Interviewer: One valine sits exposed on a target helix, with arginines and a lysine around it. The target is a HIT domain-containing protein from the Microgenomates group, possibly just one domain of it.

Target sequence: MPKCIFCSIVQGEEPAQIVYEDPQSLAFLDKYPQSRGHLQLIPKKHYPRIYEIPEMGAFFTVAGRVIRAIIPVLGADHVTIATFGRQVTHAHLWIVPQYDREGEIKEGFGRKTTREEQKELVRALRVALKGV

Starting minibinder, 94 residues: GLSDEELDRLIEAALKELEKVYKEYEKKGRAPTEEEKERIREEMRRNLKPYGDDEDVDFVIEVLMKILKYATSRYAGGKWLSFLEDLFPSLARN

Computed backbone of the complex, before any changes:
């Protein structure tokens, strides 16, 4: 019986760098980020696709607050959001910060950050998102 | 460093300090000057001292100061207050 990897993260059975949590939602750092600060926001309950979330508007309100908090902290110019469902059938929203003139952000498979950048990044995001 | 619970208490205290700034400048009807932003930083440092060592306190303060500076530079009039309230709803709920 295959388990959903995102449900396992919600249950604490799969490690993730969680930066935001409320009763319905969880945000964590993508392991293979497309950019510095690439997050995944997911509902805690399992719905296969984002448009199957019963309170989809509330989910996107959380996304907006997360995005607005991380932009100033990361120095991002803007944020790309996207949703997928081919590889993981648990609703998720990619939150991908974009940076002007900090170097090229390439589409496709992302690059790992350094160990030191990852540590400080997680800490800064947790500070920024604690009050959201 | 701080435990997760200790960090949470420091951040909560820091958000209360930001609430004081929100209310003060809402009453004044203007954004803080650059000199006043330095006063805000020093007052936060003083008031947050019981919640952690200097390094942890300064880190949290600098994250919040980045947000404050972004809000006041990007949004004119009272819109920077609306940005902070939208980001941290607790600022307006007292």
């Amino acid at each position: 019986m295959p388990k959903c990897i995102f449900c396992s993260i919600v249950q604490g059975e799969e490690p993730a760098q969680i930066v935001y949590e409320d009763p319905q939602s969880l945000a964590f750092l993508d392991k293979y980020p497309q950019s510095r600060g690439h997050l995944q926001l997911i509902p805690k309950k399992h719905y296969p696709r984002i448009y199957e979330i019963p309170e989809m508007g509330a989910f996107f309100t959380v996304a907006g607050r997360v995005i607005r908090a991380i932009i100033p902290v990361l120095g991002a110019d803007h944020v790309t959001i996207a949703t997928f469902g081919r590889q993981v059938t648990h609703a998720h929203l990619w939150i991908v910060p974009q940076y002007d003139r900090e170097g090229e952000i390439k589409e496709g498979f992302g690059r790992k950050t350094t160990r030191e950048e990852q540590k400080e990044l997680v800490r800064a995001l947790r500070v920024a998102l604690k009050g959201v | 460093g701080l435990s997760d619970e200790e960090l949470d208490r420091l951040i909560e205290a820091a958000l209360k300090e930001l609430e004081k700034v929100y209310k003060e400048y809402e009453k004044k009807g203007r954004a803080p000057t650059e000199e006043e932003k330095e006063r805000i930083r020093e007052e936060m440092r003083r008031n947050l001292k019981p919640y952690g060592d200097d390094e942890d306190v300064d880190f949290v303060i600098e994250v919040l100061m980045k947000i404050l500076k972004y809000a006041t530079s990007r949004y004119a009039g009272g819109k920077w207050l609306s940005f902070l309230e939208d980001l941290f709803p607790s600022l307006a709920r007292n």

How do they meet?

Designer: Every structure and binding effect here is computed, not measured. That valine, the target's Val127, lies against the binder's Ile11, Val60 and Val63. The binder's first and third helices cover this nonpolar patch and form salt bridges with the charges around it, while its fourth helix reaches the target's Arg68 and Ala69.

Interviewer: The first trial is V21I, in the binder's first helix, where Val21 has no steady target contact. Would ordering it give me a better binder?

Designer: No, the prediction is an equivalent binder. Ile21 also stays off the target, and its extra carbon seems to be tolerated. The starting design remains the running best.

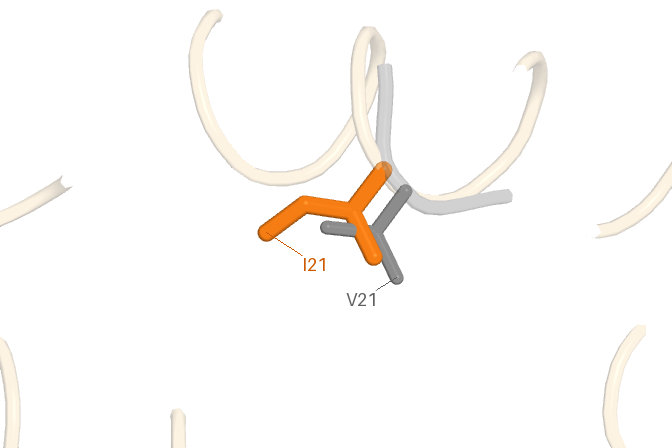
V21I, with no target residue near enough to draw; close-ups show old side chains in gray, new ones in orange and target residues in blue. These views use one predicted model apiece and draw its polar contacts as dashes; the text goes by what most predictions agree on, which may be fewer bonds.

Interviewer: Ala92, in the binder's tail loop, has no lasting contact either. With A92I, does the binder become less sticky?

Designer: No, it is predicted to become stickier, and A92I is kept. Ile92 makes no steady contact itself, but the binder's Leu87 now reaches the target's Arg65. The larger side chain may help settle the tail, an indirect effect at most.

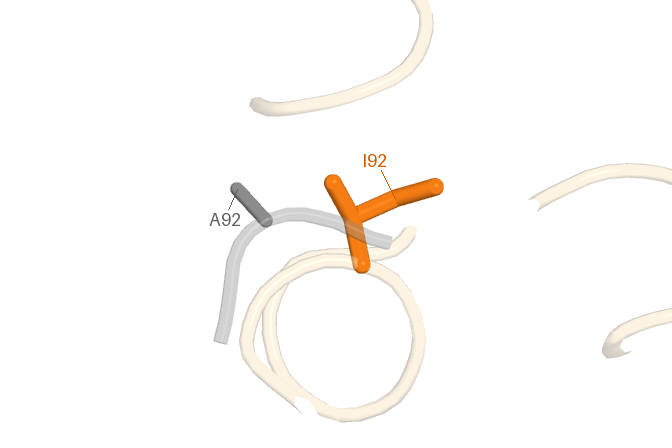
A92I, with the old binder overlaid on the new pose and no target residue in range.

Interviewer: That Leu87, in the fourth helix, rests against the target's Arg65, Arg68 and Ala69. Is the L87V variant a stronger binder?

Designer: Yes, stronger in the model, so L87V joins A92I. Val87 holds on to Arg68 and Ala69 and gives up Arg65, while the binder's Pro89 gains the target's Val132. A shorter side chain branched near the backbone may let the following loop sit closer.

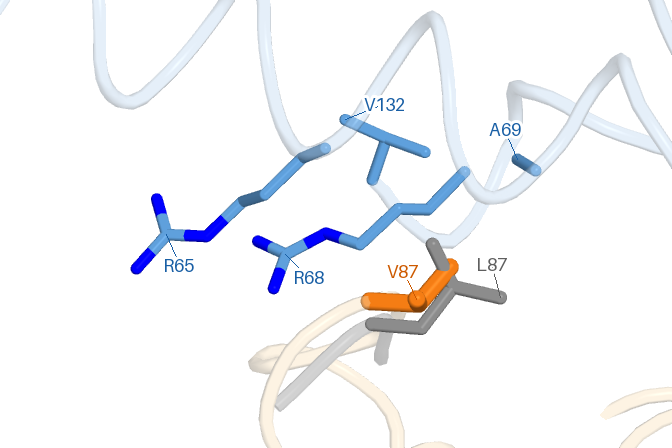
L87V with the target's Arg65, Arg68, Ala69 and Val132.

Interviewer: A turn earlier, the binder's Phe83 lies against the target's Arg68. Would F83S disrupt binding?

Designer: Yes, predicted binding suffers. Ser83 no longer holds Arg68, and the binder's Asp86 loses a backbone hydrogen bond to the target's Arg65. An aromatic ring offers arginine a broad face to lie on, which serine presumably cannot replace.

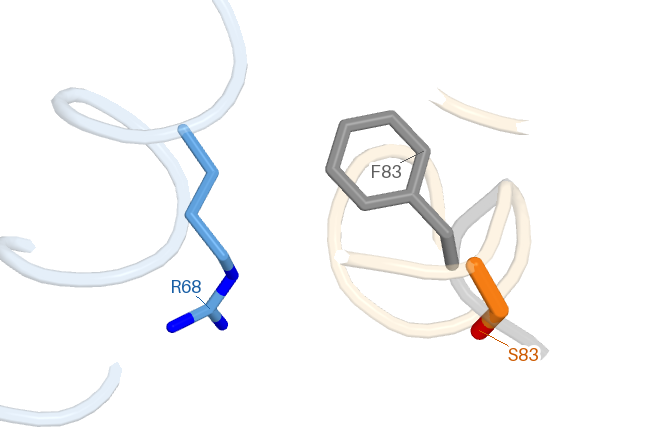
F83S with the target's Arg68.

Interviewer: F83I puts a nonpolar side chain at that same Arg68 contact. Does it hold the target more firmly than the running best?

Designer: No, far less firmly, by prediction. Ile83 only grazes Arg68. Despite new contacts elsewhere, the Asp86 hydrogen bond goes, the binder's Val87 and Phe88 lose the target's Ala69 and Gly131, and the binder's Arg93 approaches the like-charged target Arg65. With serine and isoleucine both losing, I infer that the ring matters beyond being nonpolar. Phe83 stays.

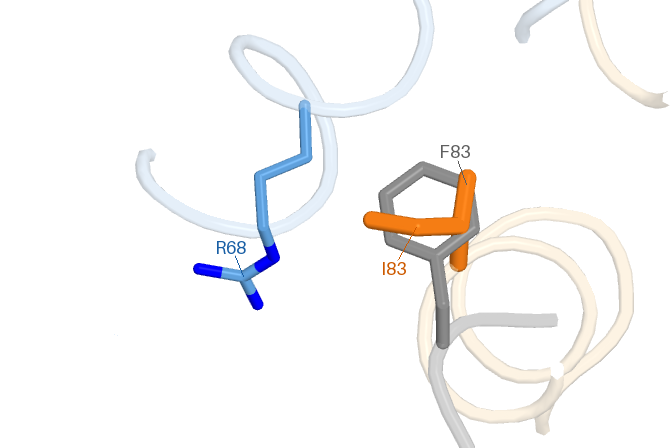
F83I with the target's Arg68.

Interviewer: Lys66, in the binder's third helix, just brushes the target's Pro72 and Val73. Would ordering K66L get me a better binder?

Designer: No, the expected result is a much worse one. The complex has no reliable placement, so I cannot describe new contacts. Leucine might seem suited to those nonpolar neighbors, but this edge position may need lysine's flexibility or charge.

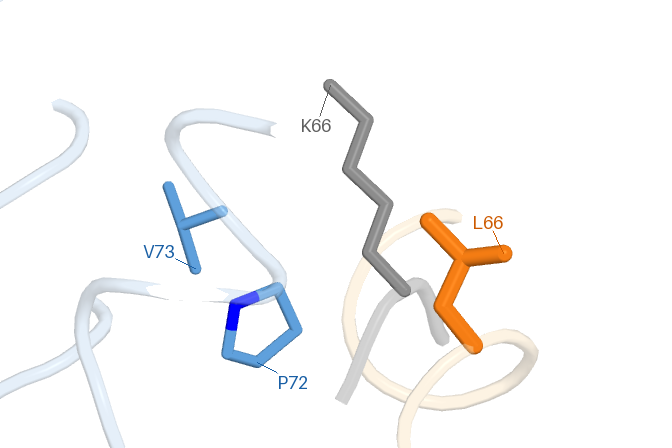
K66L, overlaid on the earlier pose, with the target's Pro72 and Val73.

Interviewer: The binder's Ile11, in the first helix, touches the target's Val127 and Lys130. Does I11V make it less sticky?

Designer: Yes, less sticky in the prediction. Val11 touches the same residues, but the binder's Leu64 loses Val127 and its Asp4 loses a salt bridge to the target's Arg126. Removing one carbon probably loosens the surrounding packing, so Ile11 stays.

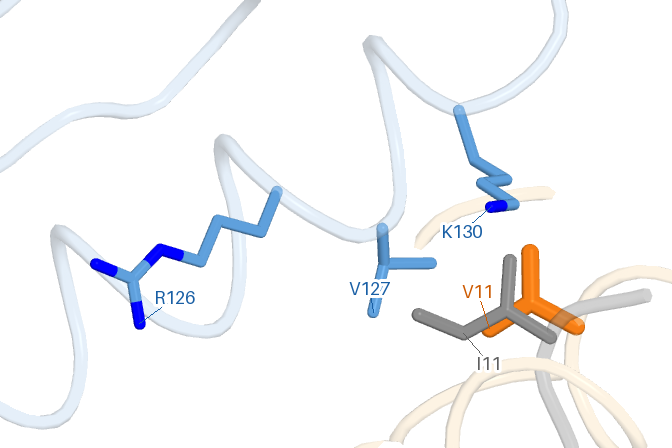
I11V with the target's Arg126, Val127 and Lys130.

Interviewer: K49R/L84A alters the binder's second and fourth helices, at residues with no steady target contact. Is it a stronger binder?

Designer: No, it is predicted to be far weaker, with no trustworthy pose. K49R keeps the charge, whereas L84A removes nonpolar bulk that could support the fold, but this trial cannot separate them. Neither is kept.

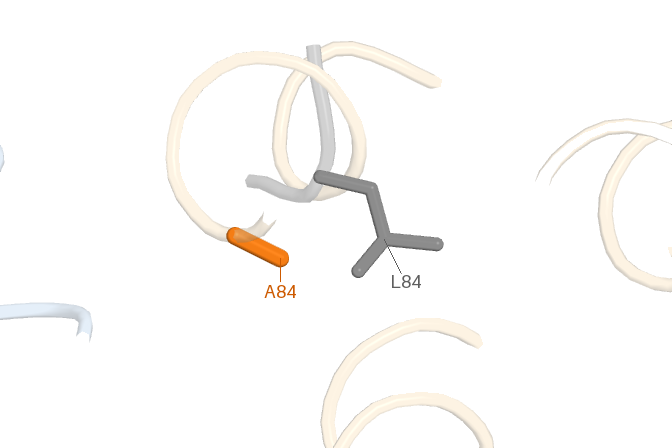
L84A, overlaid on the earlier pose, with no target residue in range.

Interviewer: Lys79 in the binder's fourth helix also stays clear of the target. Would K79Y disrupt binding?

Designer: No, modeled binding looks undisturbed. Tyr79 finds no steady partner, so the ring apparently has nothing to add here. The running best keeps its lysine.

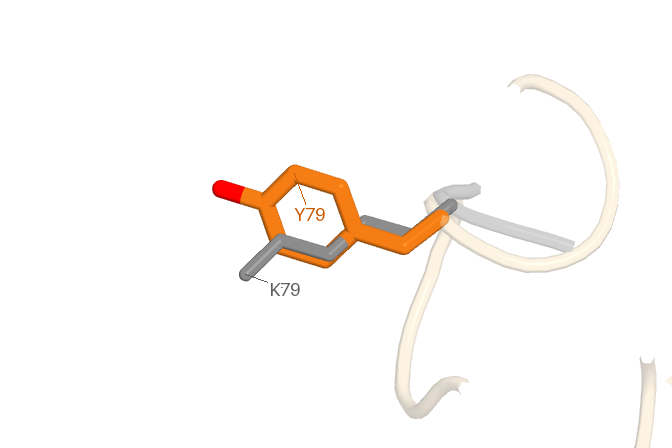
K79Y, with no target residue close enough to show.

Interviewer: Back at the binder's Lys66, with its faint touch on the target's Pro72 and Val73, does K66P leave the target bound more firmly?

Designer: No, much less firmly in the model, which again finds no dependable pose. Proline lacks the backbone hydrogen a helix needs and may distort this one. Since leucine also loses heavily, though, giving up lysine could be the shared cause.

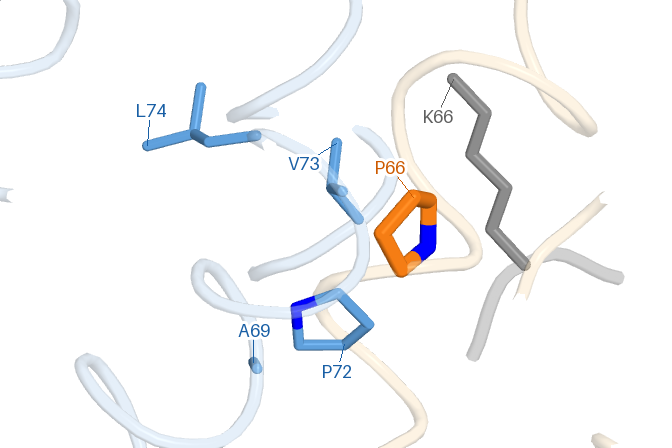
K66P, overlaid on the earlier pose, with the target's Ala69, Pro72, Val73 and Leu74.

Interviewer: In K69S/F83S, the binder's third-helix Lys69 has no steady contact, and Phe83 covers the target's Arg68. Would ordering this pair be an improvement?

Designer: No, I would expect a worse binder. Neither serine engages the target. The binder's Asp8 gains packing against the target's Lys130, but its Leu15 loses that partner and its Asp4 bridge breaks. The drop resembles that of F83S alone, so K69S shows no sign of compensating.

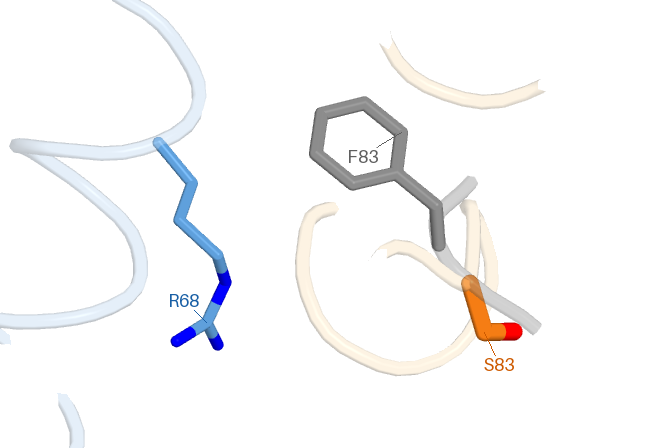
F83S, from the K69S/F83S pair, with the target's Arg68.

Interviewer: The binder's Val87 sits against the target's Arg68 and Ala69. Does V87I make it less sticky?

Designer: No, it is predicted to be about equally sticky, and Val87 stays. Ile87 keeps the same partners. Valine and isoleucine both branch next to the backbone, unlike the original leucine, which suggests that shape counts for more than size here.

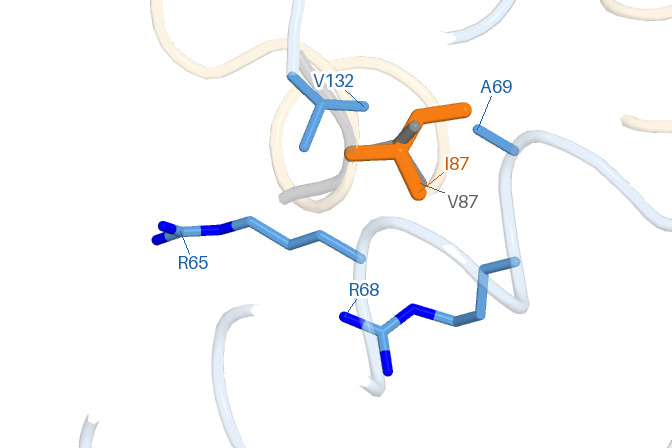
V87I with the target's Arg65, Arg68, Ala69 and Val132.

Interviewer: Next is E12S/P89Q. The binder's first-helix Glu12 packs and forms a salt bridge with the target's Lys130, and its loop residue Pro89 touches the target's Arg65 and Val132. Is this a stronger binder?

Designer: No, it is computed to be much weaker, and its placement becomes uncertain. Serine removes a complementary charge, and glutamine removes a ring that stiffens the loop. Either or both could be responsible.

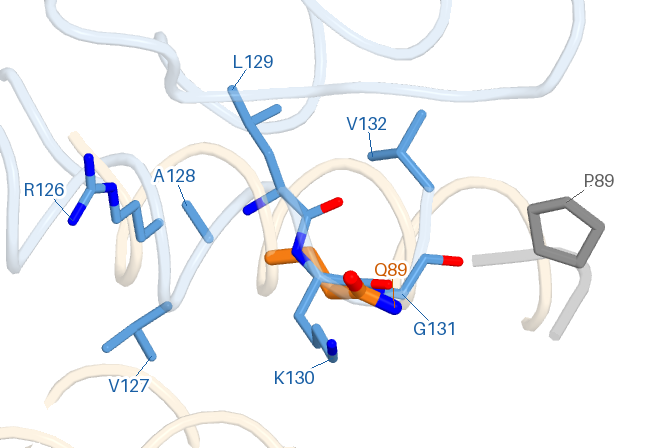
P89Q, overlaid on the earlier pose, with the target's stretch from Arg126 to Val132.

Interviewer: L7F/V21I changes two first-helix residues, neither in steady contact with the target. Would it disrupt binding?

Designer: No, it enhances predicted binding, and both replacements enter the running best. Phe7 reaches the target's Arg123 and Val127, while Ile21 stays away. The binder's Ile11 gains the target's Arg126 and its Phe88 gains Ala69, although the Asp4 bridge is lost. V21I alone was neutral earlier, so the ring is the likely cause, extending nonpolar cover over Val127 and along the arginine.

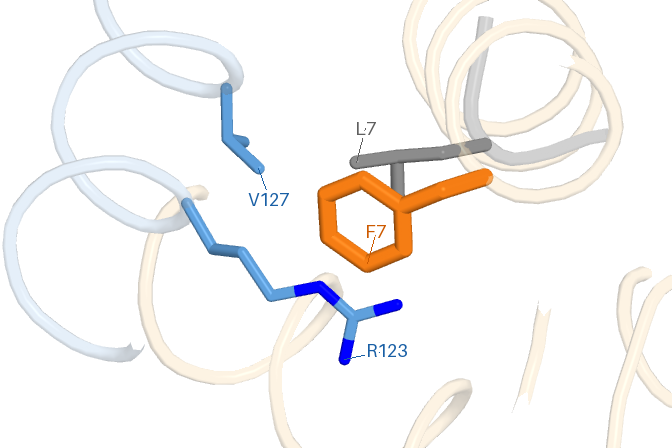
L7F with the target's Arg123 and Val127.

Interviewer: Y75I/E85D changes the binder's loop residue Tyr75 and fourth-helix Glu85, both without steady target contacts. Is the target held more firmly?

Designer: No, far less firmly, according to the prediction. Neither new residue engages the target, yet the binder's Ile11 and Pro89 lose the target's Arg126 and Val132, respectively. That suggests a shift within the binder, which this pair alone cannot pin on either replacement.

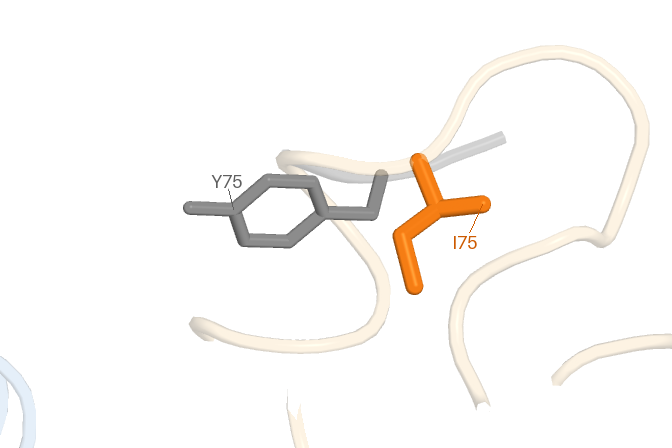
Y75I, with no target residue in range.

Interviewer: What about L84A by itself, at that fourth-helix leucine with no steady contact? Would ordering it give me a better binder?

Designer: No, a far worse one is predicted, without a credible pose. So L84A could account for the earlier K49R/L84A result. Leu84 probably braces the helix that presents the binder's Phe83 and Val87, and alanine would leave a cavity.

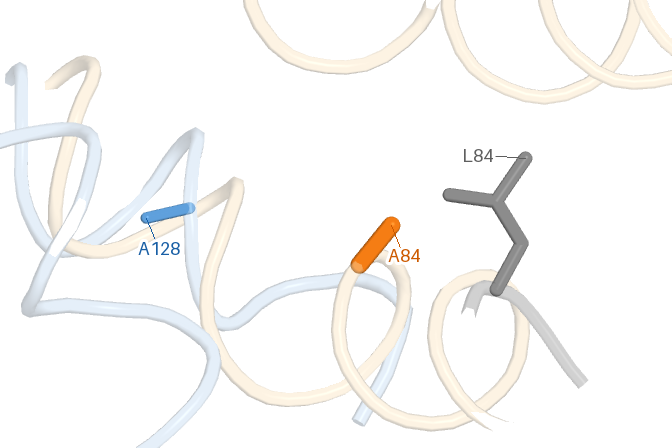
L84A, overlaid on the earlier pose, with the target's Ala128.

Interviewer: Leu81, in the same binder helix, has no regular target partner. With L81P, does the binder become less sticky?

Designer: Yes, much less sticky in the model. Pro81 stays off the target. The binder's Asp4 bridge returns, but its Asp8 loses a salt bridge to the target's Lys130 and its Phe88 loses Ala69. Proline probably disturbs the helix, and leucine's internal packing may be missed too.

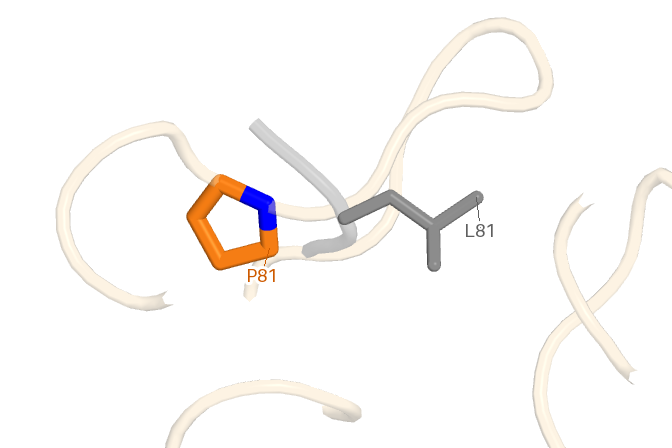
L81P, with the old binder overlaid on the new pose and no target residue in range.

Interviewer: L68F/F83S pairs the binder's third-helix Leu68, which has no steady contact, with Phe83, which lies on the target's Arg68. Is that variant stronger?

Designer: No, predicted binding is far weaker. Neither new residue holds the target. The binder's Asp4 and Asp8 gain bridges to the target's Arg126, and its Asp86 hydrogen bond moves from Arg65 to Arg68, but its Ile11 and Phe88 lose packing. The drop exceeds that of F83S alone, so Phe68 may crowd the fold, though the running best has changed since then.

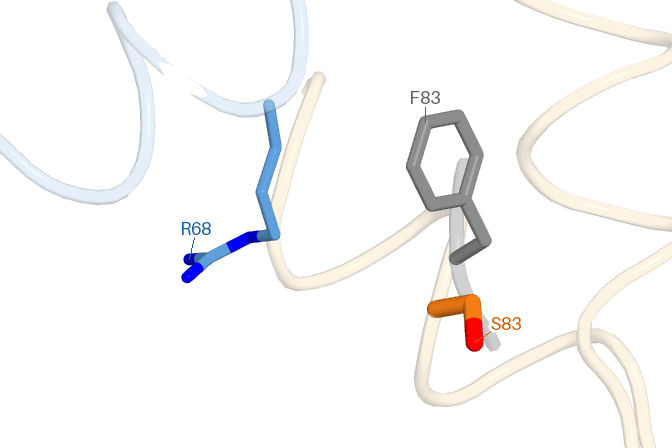
F83S, from the L68F/F83S pair, with the target's Arg68.

Interviewer: Take E85D by itself, where the binder's Glu85 has no steady contact. Would it disrupt binding?

Designer: No, binding looks undisturbed in the prediction, and the running best stands. Asp85 keeps the charge and stays off the target. That points to Y75I, or the combination, as the source of the earlier loss.

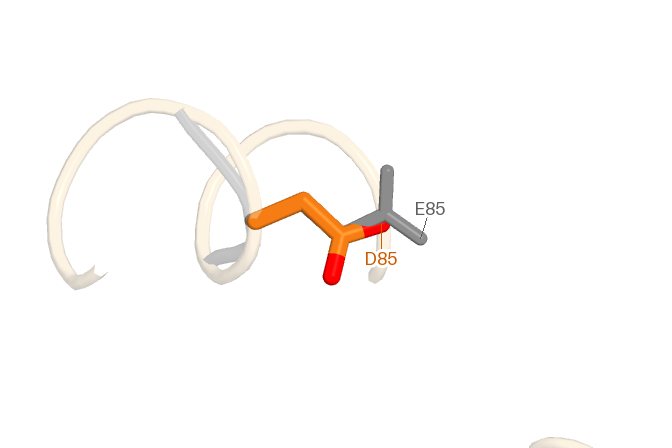
E85D, with no target residue close enough to show.

Interviewer: Which design comes out best overall?

Designer: The one carrying L7F/V21I/L87V/A92I. It is predicted to bind far better than the start, with a confidently modeled interface.

Its sequence: GLSDEEFDRLIEAALKELEKIYKEYEKKGRAPTEEEKERIREEMRRNLKPYGDDEDVDFVIEVLMKILKYATSRYAGGKWLSFLEDVFPSLIRN

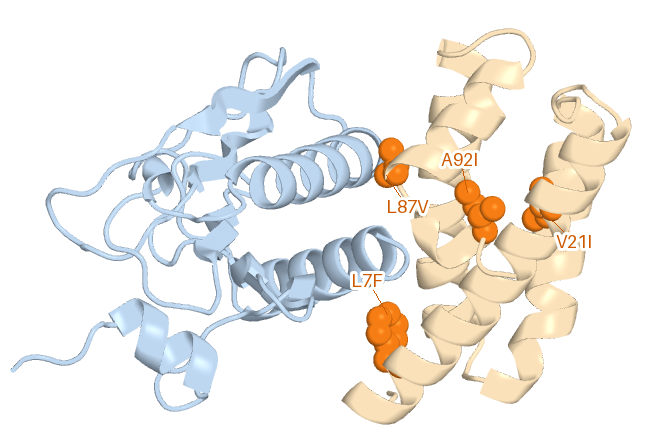
The whole final complex, with the target in pale blue, the binder in pale orange and side chains that differ from the start as orange spheres.

Interviewer: What does this target want from a binder?

Designer: The predictions favor well-filled nonpolar cover over the target's Val127, supplied by the binder's Phe7, Ile11, Val60, Val63 and Leu64. The binder's Phe59, Ile67 and Tyr70 extend that surface from the target's Ala124 across to Val73 and Pro72. At the rim, acids meet the target's positive charges: Asp8 and Glu12 pair with Lys130, and Asp56 with Arg123, though these are not tested singly.

Farther along the binder, the predictions favor phenylalanine at 83 against the target's Arg68, valine or isoleucine at 87, and isoleucine over alanine at 92, with Phe88 and Pro89 covering the target's end. They favor keeping the binder's Lys66, Leu81 and Leu84, and probably Tyr75, despite little or no direct contact. They argue against shrinking Ile11, putting proline into these helices, or accepting extra salt bridges at the cost of close nonpolar packing.